# Mutating a minibinder against CheD

The target was the chemoreceptor glutamine deamidase CheD from Thermodesulfobacteriales, possibly a single domain of it: MKPLLVEQGTFRITRSAEEVLYTKNLGACVAVGFLDQESGVAALVEYILPEKRGLKTPEGFPAFFAEEGLPLVVEEFKKQGGDPSRAKVVVAGGGRFKKSPRWLDIGSKNLAAARFFLRRLGILPLAEKTGLPFPQRMEVSLKGGIRVHTLDQVESW

The starting design was a 70-residue helical minibinder: MSVREIIYAAAKAMKNIGIDDPEELVKVMEIIIKALREYLKENGISDKAIDKLSDEDLEELARILLGIDN

Predicted complex (target, then binder):
Amino acid sequence: MKPLLVEQGTFRITRSAEEVLYTKNLGACVAVGFLDQESGVAALVEYILPEKRGLKTPEGFPAFFAEEGLPLVVEEFKKQGGDPSRAKVVVAGGGRFKKSPRWLDIGSKNLAAARFFLRRLGILPLAEKTGLPFPQRMEVSLKGGIRVHTLDQVESW
Amino acid sequence: MSVREIIYAAAKAMKNIGIDDPEELVKVMEIIIKALREYLKENGISDKAIDKLSDEDLEELARILLGIDN
Repeated sequence: MKPLLVEQGTFRITRSAEEVLYTKNLGACVAVGFLDQESGVAALVEYILPEKRGLKTPEGFPAFFAEEGLPLVVEEFKKQGGDPSRAKVVVAGGGRFKKSPRWLDIGSKNLAAARFFLRRLGILPLAEKTGLPFPQRMEVSLKGGIRVHTLDQVESW
Repeated sequence: MSVREIIYAAAKAMKNIGIDDPEELVKVMEIIIKALREYLKENGISDKAIDKLSDEDLEELARILLGIDN
């Protein structure tokens, strides 16, 4: 198995049964995994902030904002032969590790963005393992499915 | 002083000044921008990603997070 890191603000797509897409610890960032077993396409995106507003998208970070990153990864998933209407879709991250006032809660804002933009794309996630005060990371592969690590626990789909 | 305490102190200073003195506004915004970079790190955002945000970008982000309108 060849591990391919999905860096913050980026995404990857694979059609190789020998590749595993993975994140490091998500923190307040959100990962969305896509797996279409029938077509043999997997994707993983990790975004940092919910909406662009007056900010510029940083070079090298096509998924810096959920607003741009989620439509983009779905578009590329389709181009590779994936069908988002039948794909397994799992959301993880958006963690809350320190007590913060609501207006500074980046994790919660990112979770709201996932729900909003995935709904607009016509995608209903199979599962959400989000908003937890524990370290999380995600893996996606054709052989291993979608896996979310929360502390010592692993959940698969 | 925690990053959260710095942000609250800066917001309180802005209220006390009324945000009508440009020199004091710049000082308060500089404090908020510095604290915001540390807050992003505490929330797991990488230095690589944070370094792509200019002070101007962080000023706009701070206004959004604090709910301050023009």

The site consisted mostly of loops, with a helical stretch carrying target W103, L104, I106 and K109. Binder helices 1 and 2 met that stretch and the loop before it. Helix 3 and its flanking loops faced target E7, Q8, F61 and F64, while helix 4 lay along target L49, R53 and L55 and reached W103 and K109.

All structures and binding effects here were computed, not measured. Each step mutated the incumbent, the best design up to that point.

## 1. I64N

I64N brought a large predicted gain and was carried forward. This helix 4 position rested against target R53 both before and after, so the contacts did not explain the size of the effect. A polar amide may simply have suited the charged surroundings better than a hydrocarbon.

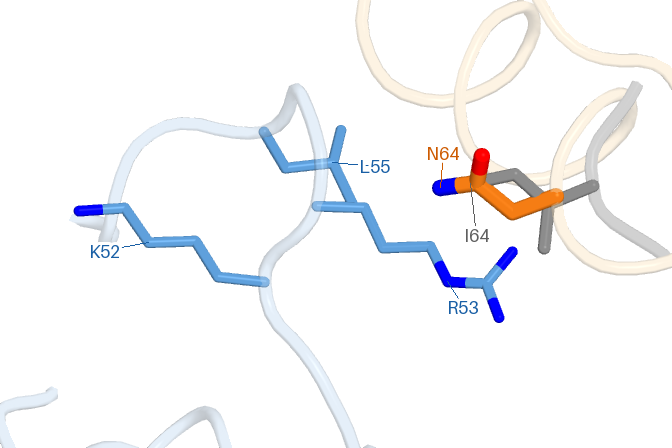
Binder I64N beside target K52, R53 and L55, with the old side chain gray, the new one orange and target residues blue. Here and below, any dashes link polar atoms that lie close in one sampled model; some don't hold up in repeat predictions, and the text doesn't count them.

## 2. A11V, S46E, K48G

Together, A11V, S46E and K48G gave a large predicted loss. In the incumbent, binder A11 touched target W103, S46 hydrogen-bonded to target Q8, and K48 paired with target E7 while lying against F61. The variant could not be placed reliably. Disrupting the neighbouring polar anchors was a plausible cause, though no mutation was isolated.

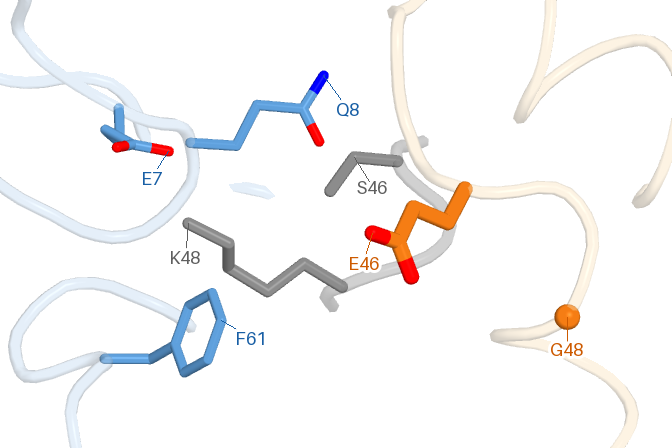
Binder S46E and K48G laid onto the earlier pose, with target E7, Q8 and F61.

## 3. S46H

The predicted effect of S46H alone was strongly negative. Serine, in the loop before helix 3, had bonded to target Q8 through both backbone and side chain. Histidine found no lasting partner, and the binder sat differently on the target. The small hydroxyl apparently provided a geometry that the ring could not reproduce.

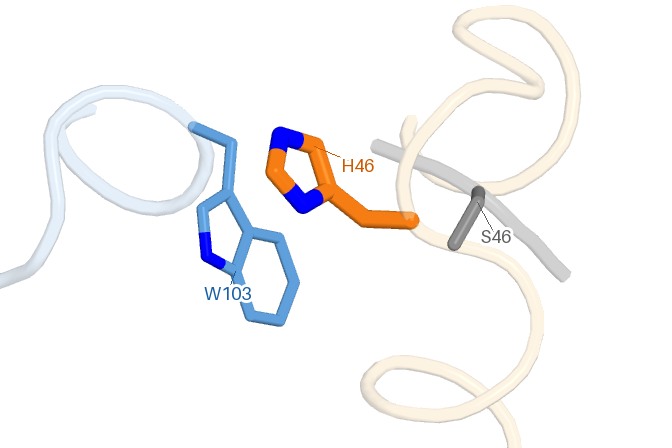
Binder S46H with target W103, the old binder laid onto the new pose.

## 4. A49N

A49N produced a large predicted loss. The alanine methyl on helix 3 had rested on target F61, and with asparagine no dependable binding mode emerged. An amide may have been costly to bury beside that ring without suitable hydrogen-bond partners.

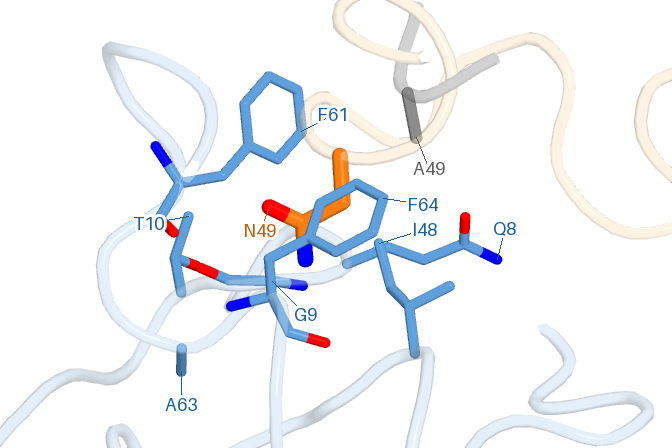
Binder A49N laid onto the earlier pose, among target Q8, I48, F61 and F64.

## 5. L53V

For L53V, the predicted effect was strongly negative. Leucine had reached from the loop after helix 3 to target F64, whereas the valine variant's placement was uncertain. Valine is also hydrophobic, but shorter and branched nearer the backbone, so reach or shape probably mattered.

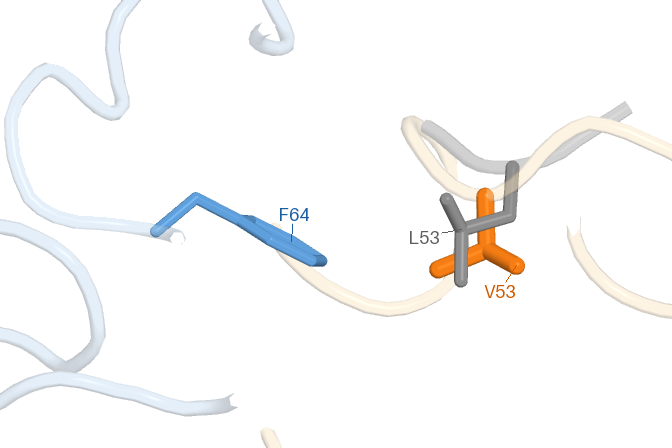
Binder L53V superimposed on the earlier pose, next to target F64.

## 6. R4W, K48E, D57E

A large predicted loss followed R4W, K48E and D57E. Binder W4 kept the hydrogen bond to the backbone of target K99 and spread over K99, S100, P101 and L104, while E57 stayed against target L55. Binder E48 still touched target F61 but lost the salt bridge to E7. Placing one carboxylate near another was the likeliest culprit, although the other mutations could not be cleared.

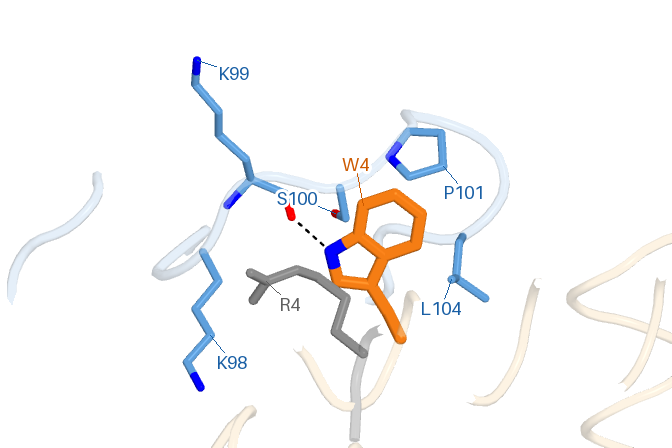
Binder R4W with target K98, K99, S100, P101 and L104.

## 7. R4E, K34P

R4E with K34P yielded a predicted gain, and both entered the incumbent. On helix 1, arginine had bonded to the target K99 backbone and touched S100. Glutamate instead formed a salt bridge with target K98 and lay against P101 and L104, a reasonable match for a lysine-bearing loop. Binder position 34 stayed off the interface, but proline could have altered helix 2, so the credit belonged to the pair.

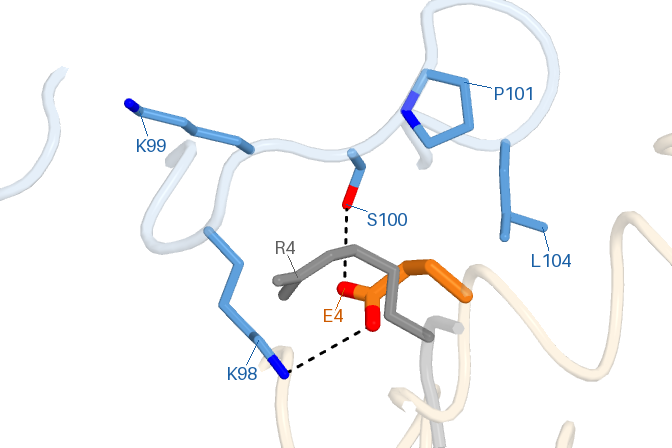
Binder R4E near target K98, K99, S100, P101 and L104.

## 8. Y8D, A49H, I68L

Combining Y8D, A49H and I68L led to a large predicted loss. Binder D8 replaced tyrosine's packing against target W103 with a hydrogen bond and touched P101. H49 bonded to the target Q8 backbone and contacted I48, F61 and F64, while binder position 68 remained unengaged. Meanwhile, binder S46 lost its side-chain bond to target Q8, and binder E42 its salt bridge to target K98. Those losses may have outweighed the additions.

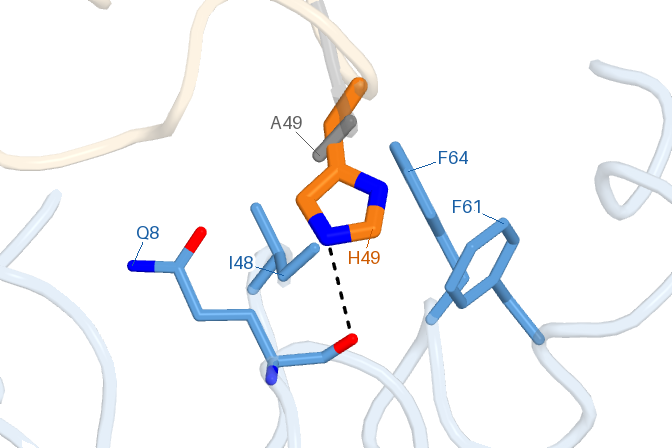
Binder A49H among target Q8, I48, F61 and F64.

## 9. L40F, G44S

The predicted effect of L40F and G44S was negative. Phenylalanine on helix 2 settled against target I106, which leucine had only grazed. Binder S44 kept the backbone bond to target Q8 and added a bond to N25. However, binder E4 lost its salt bridge to target K98, and Y39 its bond to target S100, suggesting that the local additions disturbed the fit elsewhere.

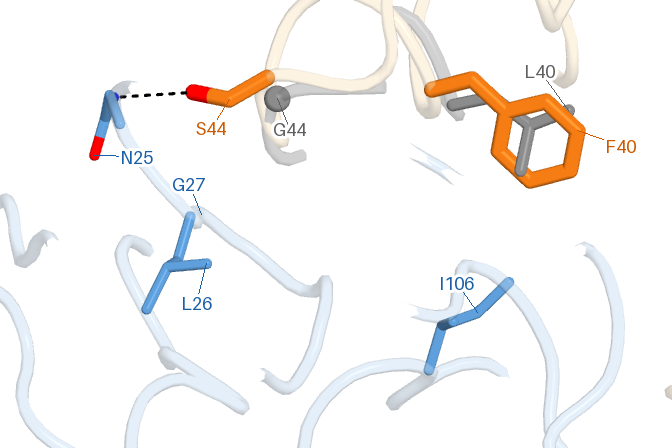
Binder G44S and L40F with target N25, L26, G27 and I106.

## 10. L40F, E60A, L65Y

L40F, E60A and L65Y were predicted to be roughly neutral, leaving the incumbent in place. Binder F40 reached target L49 and I106, and Y65 added target W103 to the existing K109 contact. In exchange, A60 nearly let go of target L55, binder N64 lost a hydrogen bond to the target R53 backbone, and binder N43 shifted its packing from target A28 to I106. The changes may have cancelled.

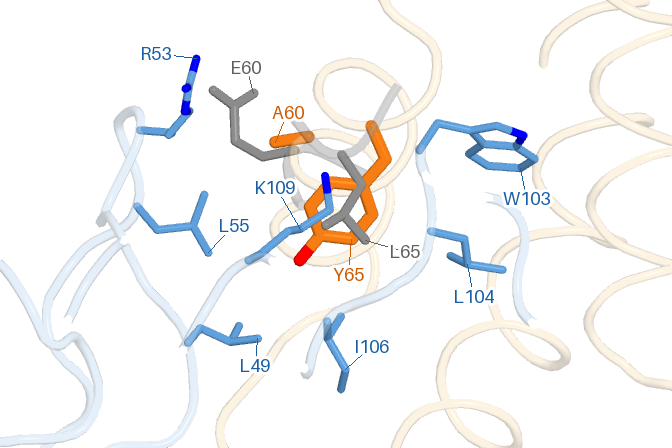
Binder L65Y and E60A with target R53, L55, W103 and K109 among the residues drawn.

## 11. L25G

L25G made essentially no predicted difference and was not kept. Neither residue at this helix 2 position held a contact with the target, consistent with the indifference.

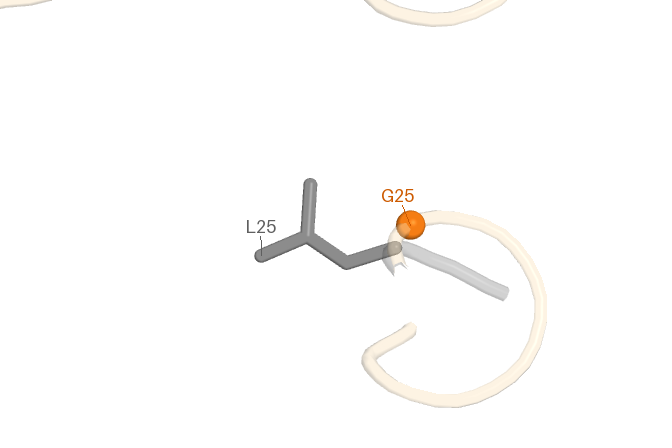
Binder L25G, with no target residue near enough to draw.

## 12. Y8D, E38Q, E60I

With Y8D, E38Q and E60I, the predicted effect was positive, and all three were retained. Binder D8 again hydrogen-bonded to target W103 and touched P101, while position 38 stayed clear of the target. On helix 4, isoleucine replaced glutamate against target L55, plausibly a better hydrophobic match. Binder L65 also gained target W103, and N43 stopped packing against target A28. No single cause was isolated, but Y8D was evidently tolerable without its step 8 companions.

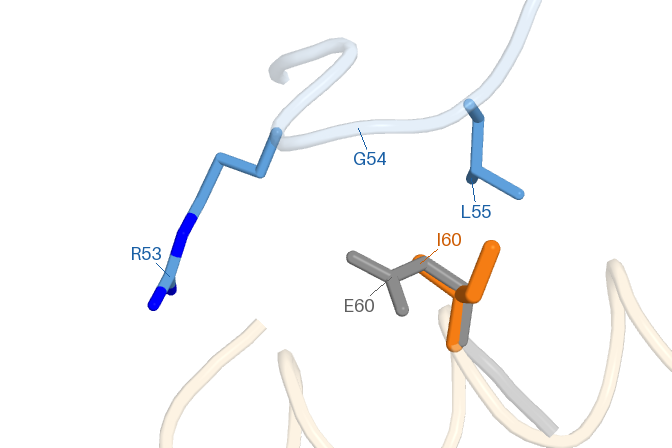
Binder E60I beside target R53, G54 and L55.

## 13. E4Q, A49E

E4Q and A49E resulted in a large predicted loss. Binder E4 had been lying against target S100, P101 and L104, and A49 against target F61, but the variant had no trustworthy placement to compare. A charge beside that aromatic ring seemed the likelier problem, echoing A49N, though E4Q could have contributed.

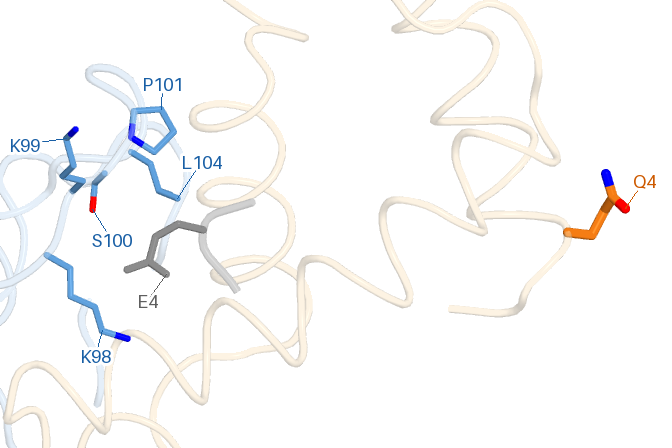
Binder E4Q laid onto the earlier pose, with target K98, S100, P101 and L104.

## 14. A10L, K52L, L66M

A predicted gain came from A10L, K52L and L66M, which formed the new incumbent. Binder L10 reached target L104, where alanine had made no lasting contact. L52 kept lysine's contacts with target P58 and F61 without bringing a charge to those nonpolar rings, and M66 stayed on target W103.

Nearby packing rearranged: binder M14 gained target W103, I7 moved from target W103 to S100, and E4 left target S100 and L104. Binder N43 also regained its packing against target A28. Better hydrophobic coverage was a reasonable explanation for the set as a whole.

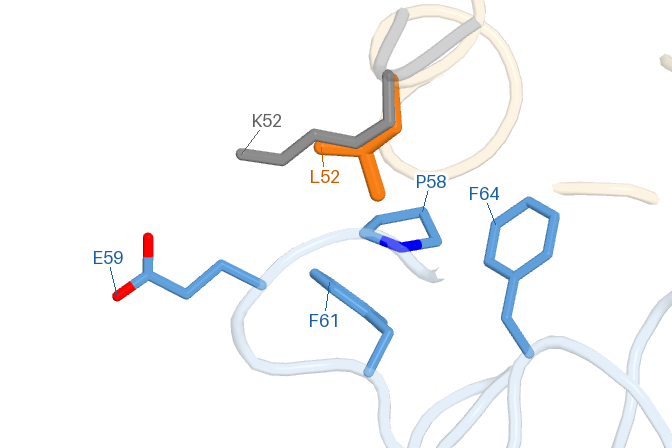
Binder K52L with target P58, E59, F61 and F64.

## 15. S2T, I32M, A49H

S2T, I32M and A49H left the prediction about level, so the incumbent stood. Binder positions 2 and 32 did not engage the target. A49 by now only brushed target Q8, I48 and F64, whereas histidine contacted E7, Q8, I48 and F61 and bonded to Q8's backbone and side chain. Binder I7, L10 and M14 lost their respective contacts with target S100, L104 and W103, perhaps offsetting that. Size alone therefore seemed not to explain the trouble at position 49.

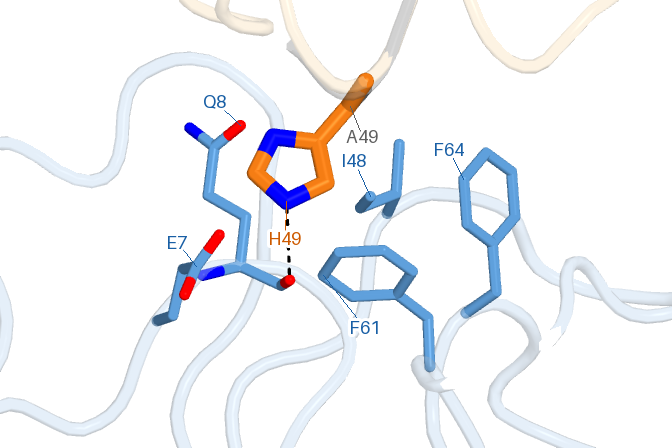
Binder A49H with target E7, Q8, I48, F61 and F64.

## 16. A49H, E56D

Pairing A49H with E56D had a negative predicted effect. Histidine again bonded to target Q8 and filled the space by I48, F61 and F64, while binder position 56 held no contact before or after. The same helix 1 contacts vanished as in step 15, although binder I7 and D8 picked up target W103. The contacts did not clearly explain why this combination fared worse.

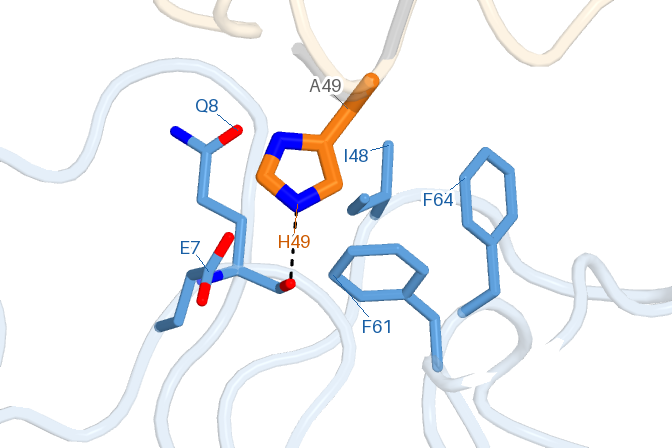
Binder A49H surrounded by target E7, Q8, I48, F61 and F64.

## 17. L65A, D69E

L65A and D69E amounted to a predicted loss. Alanine on helix 4 touched target W103 instead of K109, and E69 gave up aspartate's marginal contact with target R53. Binder L10 and M14 also came away from target L104 and W103, which binder I7 now contacted. The longer leucine may have helped seat the binder on the target helix, but it was not tested separately.

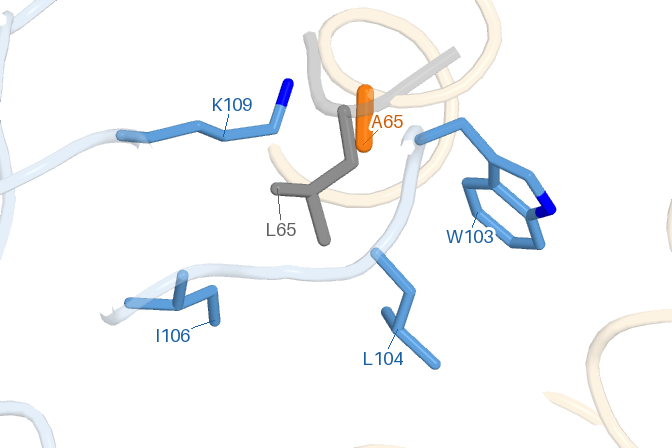
Binder L65A near target W103, L104, I106 and K109.

## 18. K15F, N16A, A49H

For K15F, N16A and A49H, the predicted effect was negative. Binder positions 15 and 16 remained outside the interface. H49 again bonded to target Q8 and packed broadly around it, but binder S46 lost its side-chain bond to Q8, and I7 left target S100. As in step 8, histidine may have competed with serine for the same glutamine, although that bond survived in steps 15 and 16.

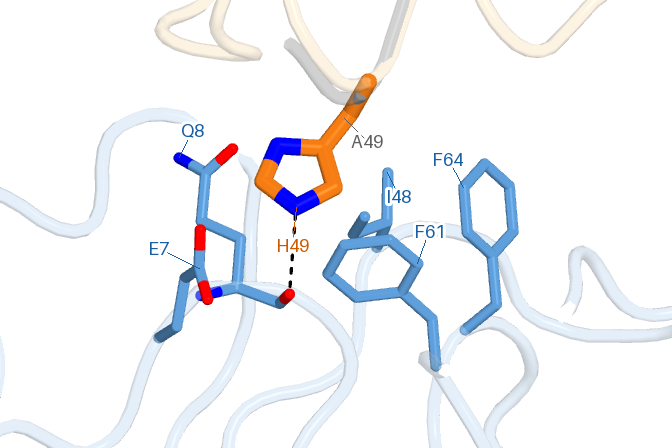
Binder A49H beside target E7, Q8, I48, F61 and F64.

## The final design and what CheD favored

The best design was the incumbent from step 14: MSVEEIIDALAKAMKNIGIDDPEELVKVMEIIIPALRQYLKENGISDKAIDLLSDEDLEILARNLMGIDN

It carried R4E, Y8D, A10L, K34P, E38Q, K52L, E60I, I64N and L66M, together a large predicted gain over the start.

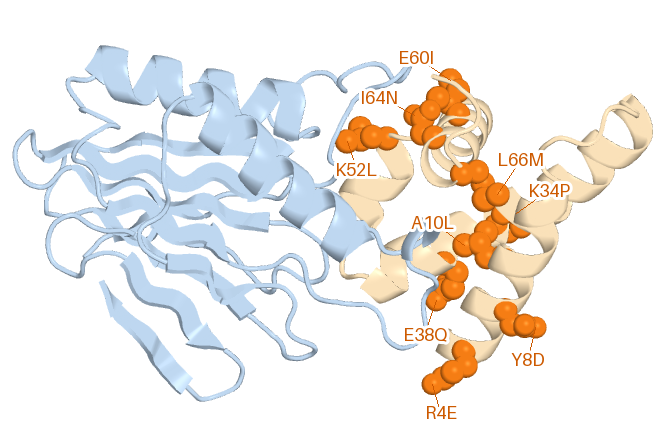
The final complex, with the target pale blue, the binder pale orange and side chains that differ from the start as orange spheres.

The predictions favored a precise polar centre. Binder G44 and the small hydroxyl of S46 held target Q8, positively charged K48 paired with target E7, and the N43 backbone bonded to target A28. Binder Y39 hydrogen-bonded to target S100 and the L104 backbone. At binder position 64, asparagine was the only gain traced to a single mutation, and in the final model it hydrogen-bonded to target R53.

Around these anchors, the predictions favored aliphatic side chains and methionine. Binder L10, A11, M14 and M66 covered target W103 and L104. Binder L52 and L53 met the target's P58, F61 and F64 patch, I60 and L61 covered target L55, and L65 lay along target K109. Most of these preferences were inferred from combined mutations or retained contacts.

The predictions argued against enlarging binder S46, shortening L53 and, less directly, removing or reversing the charge of K48. Position 49 was best left as alanine: variants with asparagine or glutamate lost a reliable placement, and those with histidine at best broke even. Extra contacts from bulkier residues at positions 40 and 49 brought no predicted gain when established contacts gave way elsewhere.